The target is bacterial 6-carboxy-5,6,7,8-tetrahydropterin synthase.

Target sequence: MWIISKEFRFDAAHKLPHHDGKCQRLHGHSFVGKVSIKSDSLKSEGSQVGMVLDYGIIKKYLEPMRDRYLDHHYLNESTGLENPTSEELARWIFNYLKQDGLEGLYSVEIQETCTSSCIYFGEDEA

Starting nanobody, numbered sequentially along its chain: QVQLVESGGGLVQPGRSLRLSCAASGYSLEDQPMAWYRQAPGKQRELVASIHGDGHTRYADSVKGRFTISRDNGKNTVYLQMNSLKPEDTAVYYCNVNVGTYWGQGTQVTVSS

Computed backbone of the complex, before any changes:
Amino acid sequence: MWIISKEFRFDAAHKLPHHDGKCQRLHGHSFVGKVSIKSDSLKSEGSQVGMVLDYGIIKKYLEPMRDRYLDHHYLNESTGLENPTSEELARWIFNYLKQDGLEGLYSVEIQETCTSSCIYFGEDEA
Amino acid sequence: QVQLVESGGGLVQPGRSLRLSCAASGYSLEDQPMAWYRQAPGKQRELVASIHGDGHTRYADSVKGRFTISRDNGKNTVYLQMNSLKPEDTAVYYCNVNVGTYWGQGTQVTVSS
């Protein structure tokens, strides 16, 4: 069994309207995301032989989503989430990539700060 | 208040076509990811087709070449054109917007002779 991961970064603003502190107001973060792909086997032929999935393929799924919805955006509007916590963002990104057809998607991790993170495994991983 | 209303379902014979519509109110569909899902009795809900903000589309293997998802931003509506329908396509079809954030109530499609 293998798990491979690709990190990506975005700078975005958000509000958490139900928070009882400063996060109710518009504020920004430098987020770090990590996408993980799981497989029990490696590719047996072609340009990906010996790989779970080419990292360049993962990048092709990540960059359009990041650029259109995340990086330099106000997340409440760009993602349509009322309360875009790290948990809601991780789920949103996971569901987006799954719907876009990213093969073997296992988890999405979001770091809003350098000391904390949230990992979402999808509903089928309960 | 966001509402999604599906229409266009019905009973049809195998080989025929239907066009499903999902009209949104209280929410702009422009540049939002949208999808059609379906759920047959006793089965889990499955993705049928999706369309992203840049317009590119994805299809389940079981419907590829037969179904087409499209969007009309002027009517705030997403469509699913279903051609060459098979009994296996029988299900309730659900409109989904913003990757699971908003769901319609569903429209029944039944394909039988």

All structures and effects are computed, not measured, and come from comparing predicted interfaces.

## Mutant 1: G53D, V99A

Our model estimates that G53D with V99A greatly boosts binding. In CDR2, glycine offers only a backbone hydrogen bond to target Y69. Aspartate adds a salt bridge to target R68, replacing that of binder D31, and hydrogen-bonds to target Y69 and Y96. In CDR3, the smaller A99 keeps valine's contacts with target W92, N95 and Y96. Either swap may contribute, and both enter the parent sequence, the best design so far.

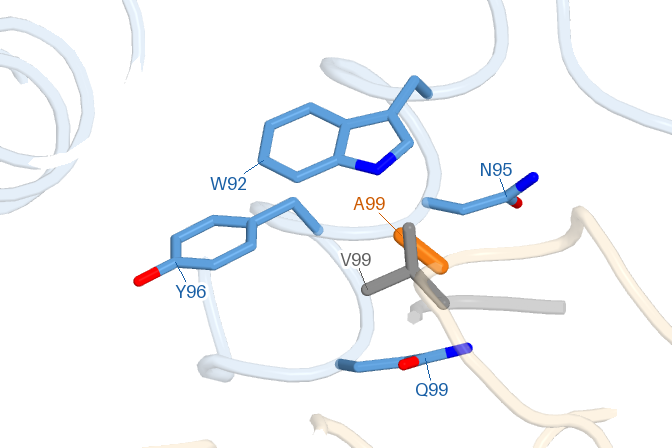
V99A beside target W92, N95, Y96 and Q99, with the old side chain gray, the new one orange and target residues blue. The close-ups each come from a single predicted structure, whose polar contacts are dashed; only those that persist from model to model count as bonds in the text.

## Mutant 2: A35H, N98L

Should A35H and N98L be made, recognition of the target is predicted to deteriorate sharply. In the parent, binder A35 rests against target Q99, while binder N98 hydrogen-bonds to target W92 and the T79 backbone. The mutant cannot be placed reliably, but histidine may crowd Q99, and leucine's side chain cannot form hydrogen bonds. Neither swap is kept.

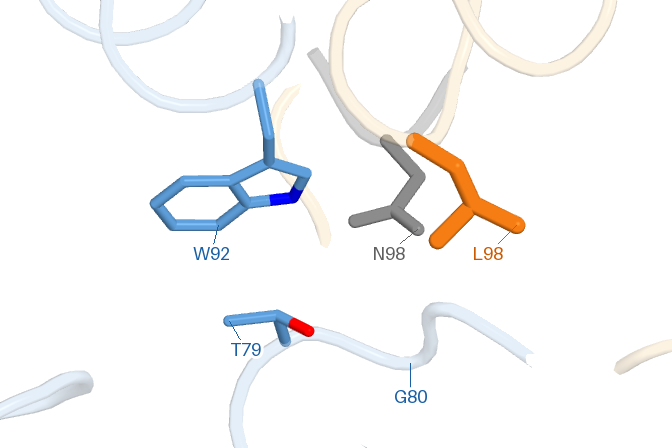
N98L overlaid on the parent's pose, with target T79, G80 and W92.

## Mutant 3: H52N, G100N

With H52N and G100N, predicted binding goes down steeply. Binder N52 hydrogen-bonds to target D100 but gives up histidine's packing and hydrogen bond with target Y96. Binder N100 gains a bond to target N95, while binder D53 stops packing against target Y69 and Y96. Reduced contact with these tyrosines may outweigh the gains, and the parent sequence stands.

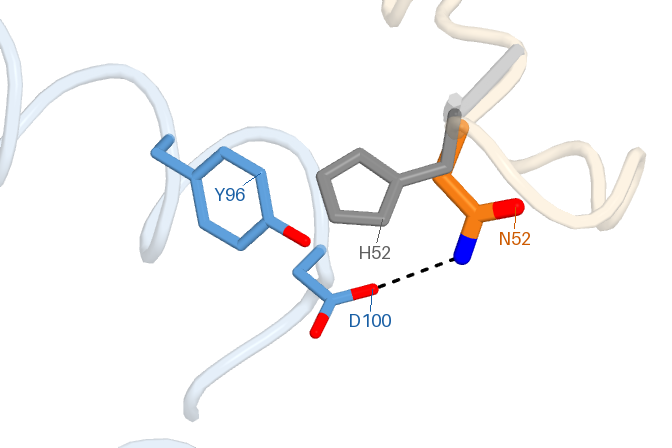
H52N beside target Y96 and D100.

## Mutant 4: L29I, Q32Y

The L29I/Q32Y mutant is predicted to bind the target better. Neither CDR1 position has a consistent contact in the parent, and I29 still has none. Y32, however, lies against target Y69, T79 and G80 and hydrogen-bonds to the target backbone at E77 and G80. A broad ring tipped with a hydroxyl plausibly suits this junction of helix and loop, although it is not tested alone. Both swaps are carried forward.

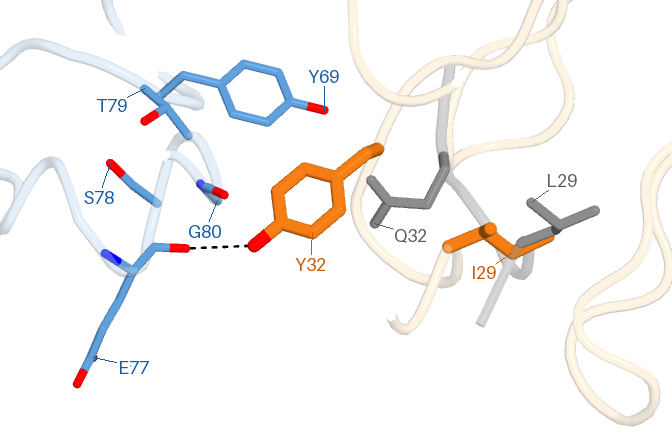
Q32Y and L29I, with target Y69, E77, S78, T79 and G80.

## Mutant 5: S50T, A99L

For the S50T/A99L mutant, the modelled interface binds far worse. Binder T50 still touches target Q99 but loses serine's hydrogen bond to its backbone. Binder L99 now reaches that same glutamine, while binder A35 loses contact with it. Added bulk may disturb a close fit around target Q99. Both swaps are dropped.

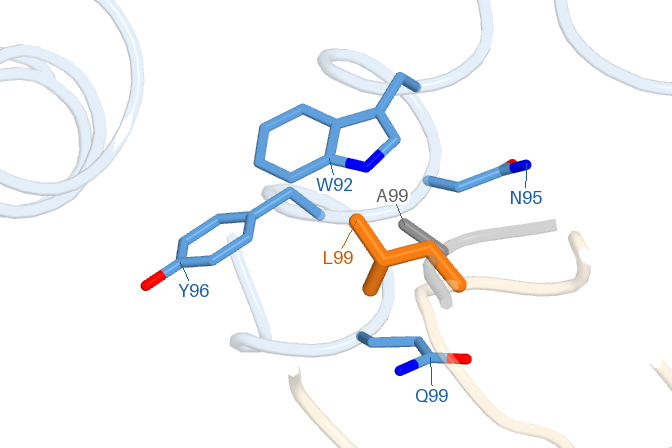
A99L beside target W92, N95, Y96 and Q99.

## Mutant 6: Y27A, N96S

The Y27A/N96S mutant's affinity is estimated to be far lower than that of the parent sequence, which is retained. In the parent, binder Y27 hydrogen-bonds to the backbone of target G80, and binder N96 to target Q99. Shorter side chains may fail to reach these partners, but no dependable pose is available to show it.

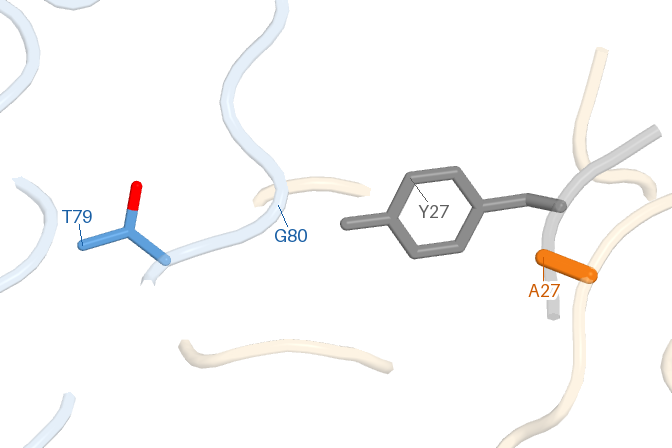
Y27A with target T79 and G80.

## Mutant 7: R58L, A99V

Our model estimates that R58L with A99V diminishes binding. Binder L58 still packs against target D100 but loses arginine's bond to its backbone. The restored V99 has the same partners as alanine, yet target Q99 loses its packing with binder A35 and its bond with binder S50. This echoes mutant 5 and hints that bulk at binder position 99 unsettles nearby contacts. The parent sequence is unchanged.

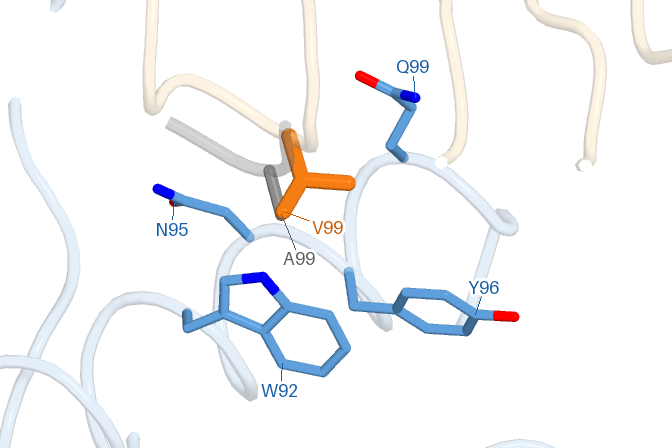
A99V beside target W92, N95, Y96 and Q99.

## Mutant 8: D53E, N98S

Should D53E and N98S be made, recognition is expected to deteriorate. The longer E53 keeps the salt bridge to target R68 and adds bonds to target Y69 and Y96, while S98 still bonds to target T79 and W92. However, binder Y27 and Y32 both lose their hold on target G80, so the cost may arise indirectly, in CDR1. Neither swap is adopted.

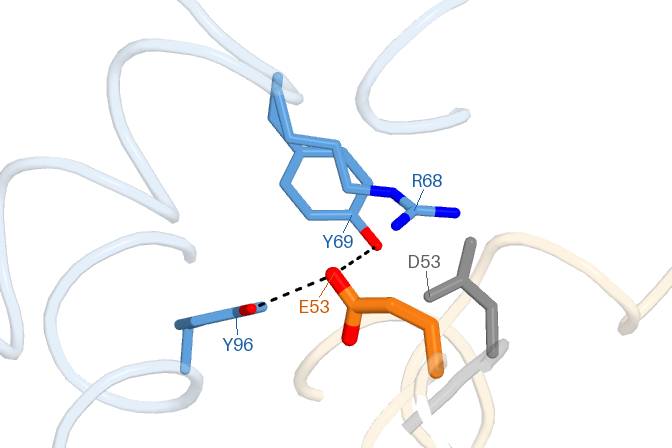
D53E beside target R68, Y69 and Y96.

## Mutant 9: P33V, N98S

With P33V and N98S, computed binding goes far down. Binder V33 rests on target Y96 as proline does, and S98 keeps bonds to target T79 and W92. Binder Y27 and Y32 again lose their contacts with target G80. The recurrence points to the shared serine, though the contacts do not explain why this drop is larger. The parent sequence stays.

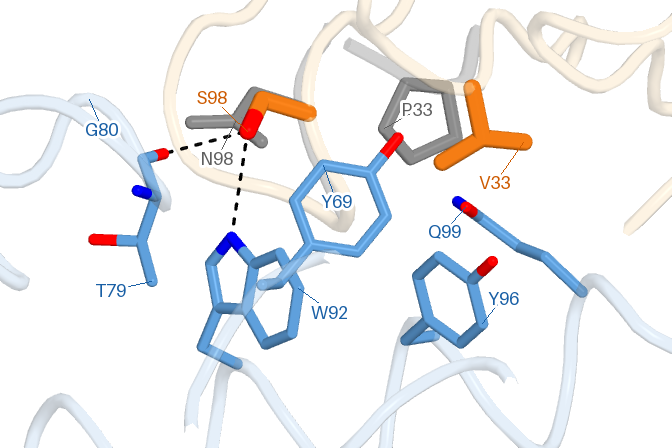
N98S and P33V, with target Y69, T79, G80, W92, Y96 and Q99.

## Mutant 10: N96S, A99I

The N96S/A99I mutant is predicted to bind much worse. Binder S96 loses asparagine's hydrogen bond and only grazes target Q99. Binder I99 loses alanine's packing against target W92 and its backbone bond to target N95. Serine may be too short, and branched isoleucine too bulky to let the backbone approach the helix. Both are discarded.

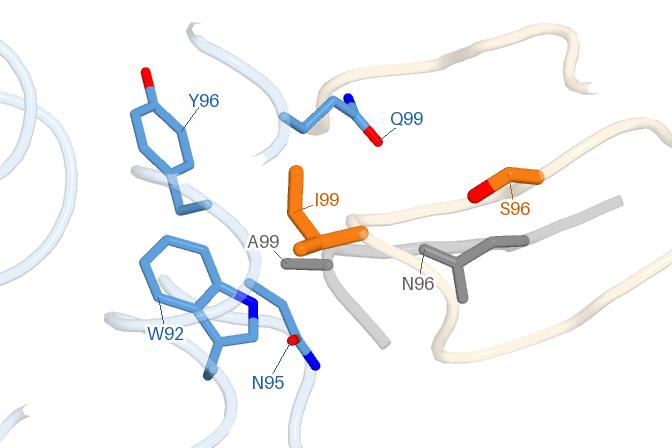
A99I and N96S, with target W92, N95, Y96 and Q99.

## Mutant 11: Y32I, S50G

For the Y32I/S50G mutant, the interface is expected to bind far worse. The swaps remove the ring that covers target Y69, T79 and G80, along with the serine that bonds to the backbone of target Q99. Either loss could matter, but the mutant's placement is too uncertain to tell. The parent sequence is retained.

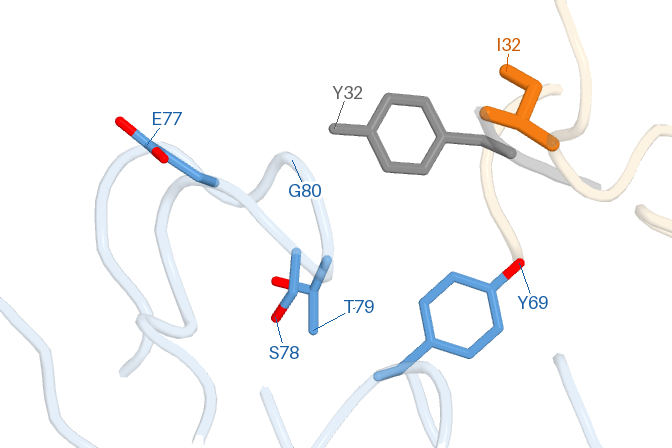
Y32I with target Y69, E77, S78, T79 and G80.

## Mutant 12: D31F, N98M

The D31F/N98M mutant's estimated affinity is much lower than that of the parent sequence. Binder F31 preserves the backbone bond to target Y69. Binder M98 touches target G80 and bonds to target W92 through its own backbone, but lacks asparagine's side-chain bonds to target T79 and W92. Binder Y27 and Y32 also lose their bonds to G80. The missing amide is a plausible cause, and neither swap is kept.

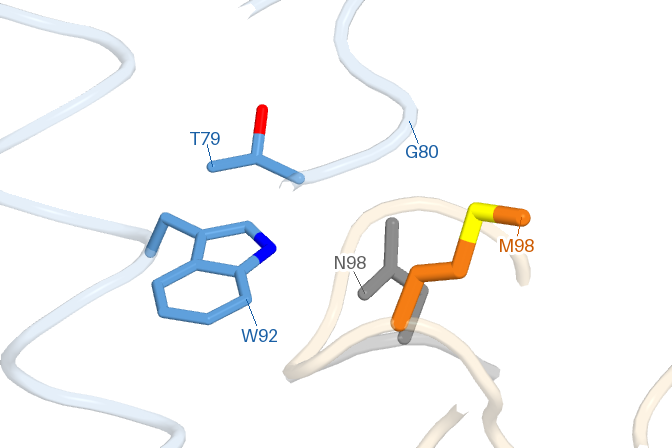
N98M beside target T79, G80 and W92.

## Mutant 13: D54L, R58N

Our model estimates that D54L with R58N leaves binding essentially unchanged. Binder position 54 goes from no regular contact to brushing target R68. Binder N58 gives up arginine's packing and hydrogen bond with target D100 and only skims target K98, Q99 and G101. The arginine's contacts therefore appear dispensable. Without a gain, the parent sequence stands.

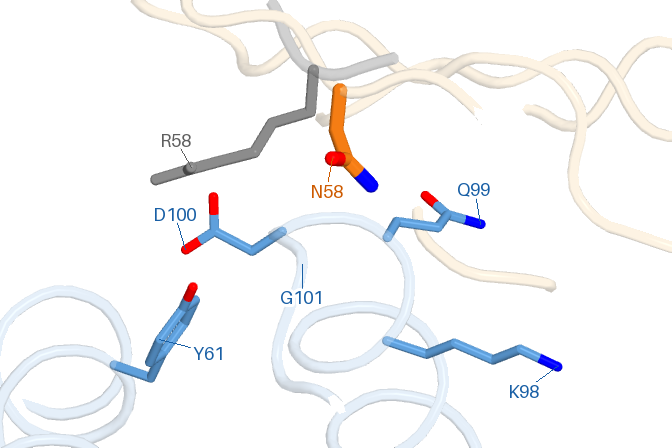
R58N with target Y61, K98, Q99, D100 and G101.

## Mutant 14: D31N, P33I

Should D31N and P33I be made, recognition is predicted to improve. Binder N31 sheds a negative charge and keeps the backbone bond to target Y69. Binder I33 extends proline's packing on target Y96 to target Q99, and binder H52 regains a hydrogen bond to Y96. Isoleucine may fill space that proline and valine do not reach, although the paired swaps cannot be separated. Both join the parent sequence.

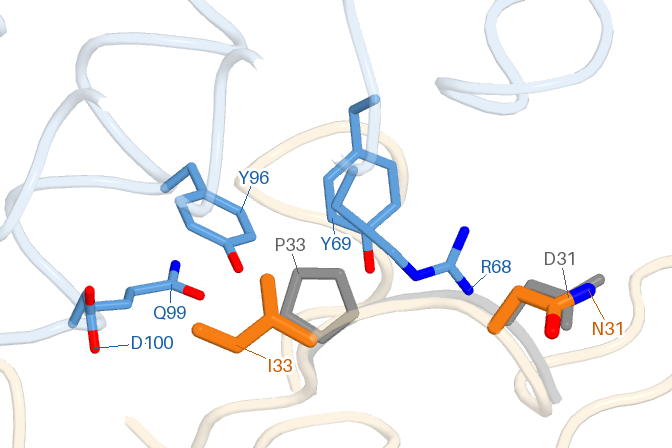
P33I and D31N, with target R68, Y69, Y96, Q99 and D100.

## Mutant 15: D54L, H56R

With D54L and H56R, predicted binding stays about level. Binder position 54 has no lasting contact in either form. Binder R56 turns histidine's marginal contact with target D100 into a salt bridge, but binder R58 stops packing there. The neighbouring arginines may simply trade one contact for another. Neither swap is carried forward.

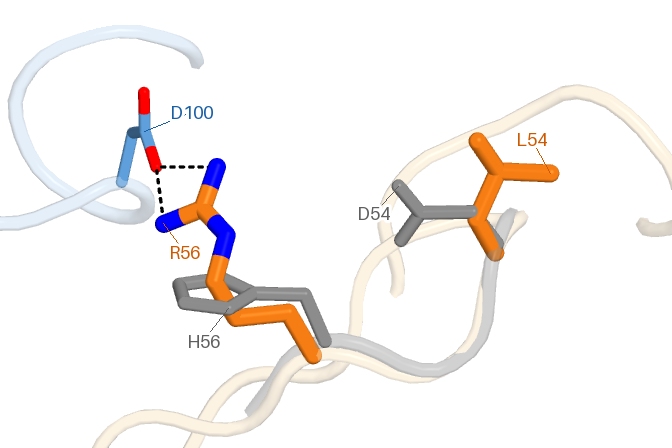
H56R and D54L, with target D100.

## Mutant 16: H52N, H56R

The H52N/H56R mutant is expected to bind about as well as the parent sequence, which is retained. Binder N52 keeps histidine's hydrogen bonds to target Y96 and D100 but loses its packing. Binder R56 forms a salt bridge with D100, and binder I33 now touches it too. Unlike in mutant 3, H52N is tolerated, perhaps because these contacts compensate, the parent differs or G100N is absent.

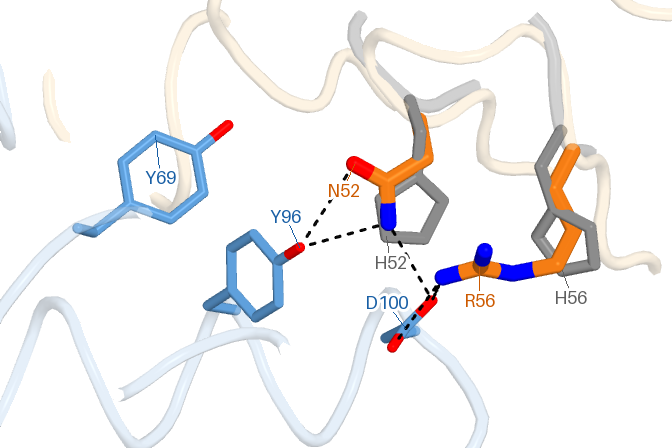
H52N and H56R, with target Y69, Y96 and D100.

## Mutant 17: M34A, H52T

For the M34A/H52T mutant, the modelled interface binds much as before. Binder A34 loses methionine's faint contact with target Q99, and T52 only brushes target Y96 and D100, without histidine's hydrogen bonds. Binder Y27 also loses its bond to target G80. The contacts do not explain why these losses cost so little. The parent sequence is unchanged.

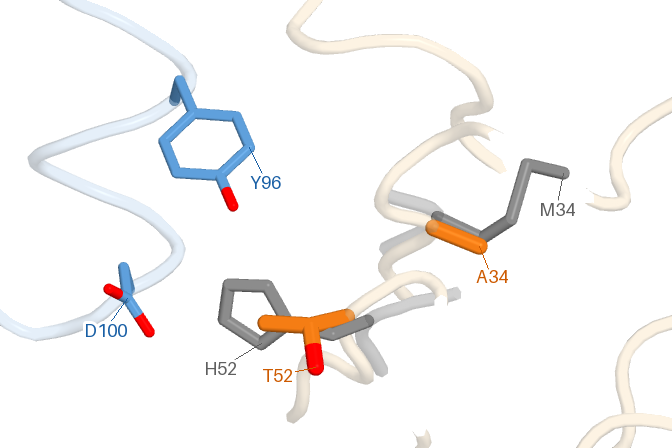
H52T and M34A, with target Y96 and D100.

## Mutant 18: N31P, N98G

The N31P/N98G mutant's affinity is estimated to be far below that of the parent sequence. Binder P31 preserves the backbone bond to target Y69. Binder G98 bonds to target W92 only through its backbone and loses target T79. Binder Y27 also lets go of target G80, and binder H52 of target D100. Removing the amide and adding glycine's flexibility may loosen the interface. Both swaps are dropped.

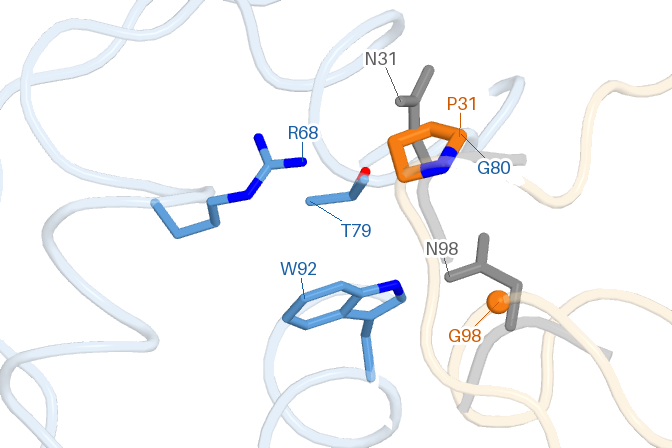
N98G and N31P, with target R68, T79, G80 and W92.

## Mutant 19: R58Y, T101M

Our model estimates that R58Y with T101M makes little difference to binding. Binder Y58 lies against target D100 and G101 but lacks arginine's bond to the D100 backbone. Binder M101 keeps threonine's contact with target L81 and adds target G80. The extra packing may only offset the lost bond, and neither swap is adopted.

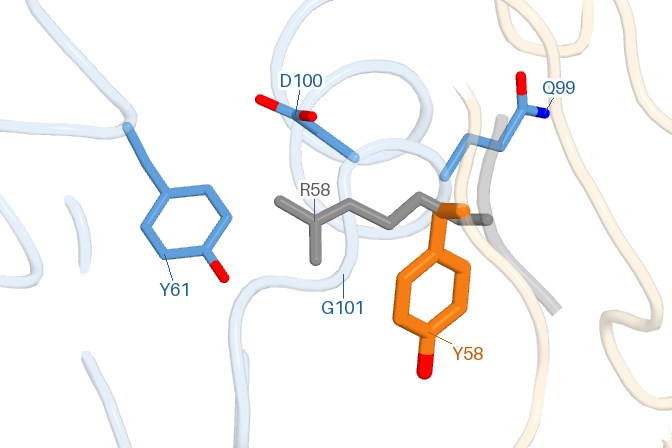
R58Y with target Y61, Q99, D100 and G101.

## Final design

The best design is mutant 14, which carries L29I, D31N, Q32Y, P33I, G53D and V99A. It is predicted to bind far better than the starting nanobody, and its interface is modelled with confidence.

Final sequence: QVQLVESGGGLVQPGRSLRLSCAASGYSIENYIMAWYRQAPGKQRELVASIHDDGHTRYADSVKGRFTISRDNGKNTVYLQMNSLKPEDTAVYYCNVNAGTYWGQGTQVTVSS

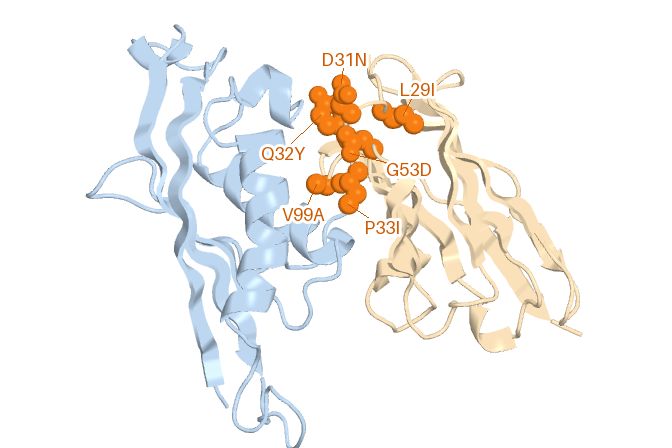
The final complex, with the target pale blue, the binder pale orange and side chains that differ from the start as orange spheres.

## What the predictions favor

Because every swap is tested in a pair, preferences at single positions are inferences. Along the target helix bearing W92, N95, Y96 and Q99, the predictions favor a close fit. Binder position 99 does best with alanine, whose backbone bonds to target N95, while position 33 appears to suit the larger, hydrophobic isoleucine. Target Q99 is surrounded by packing from binder I33, A35 and L47 and hydrogen bonds from binder Y37, S50 and N96.

Around target Y69, T79 and G80, the predictions favor tyrosine at binder position 32, for both packing and hydrogen bonding, and asparagine at binder position 98, linking target T79 and W92. Aspartate at binder position 53 complements the positive charge of target R68. Binder position 31 bonds through its backbone, and positions 54, 56, 58 and 101 appear more permissive, as does 52 in some backgrounds. An added salt bridge to target D100 brings no clear gain.

The predictions argue most consistently against replacing binder N98, since mutants with leucine, serine, methionine or glycine there all fare worse. They also disfavor enlarging binder A99, removing the ring of binder Y32, and crowding or shortening binder A35, S50 and N96 around target Q99.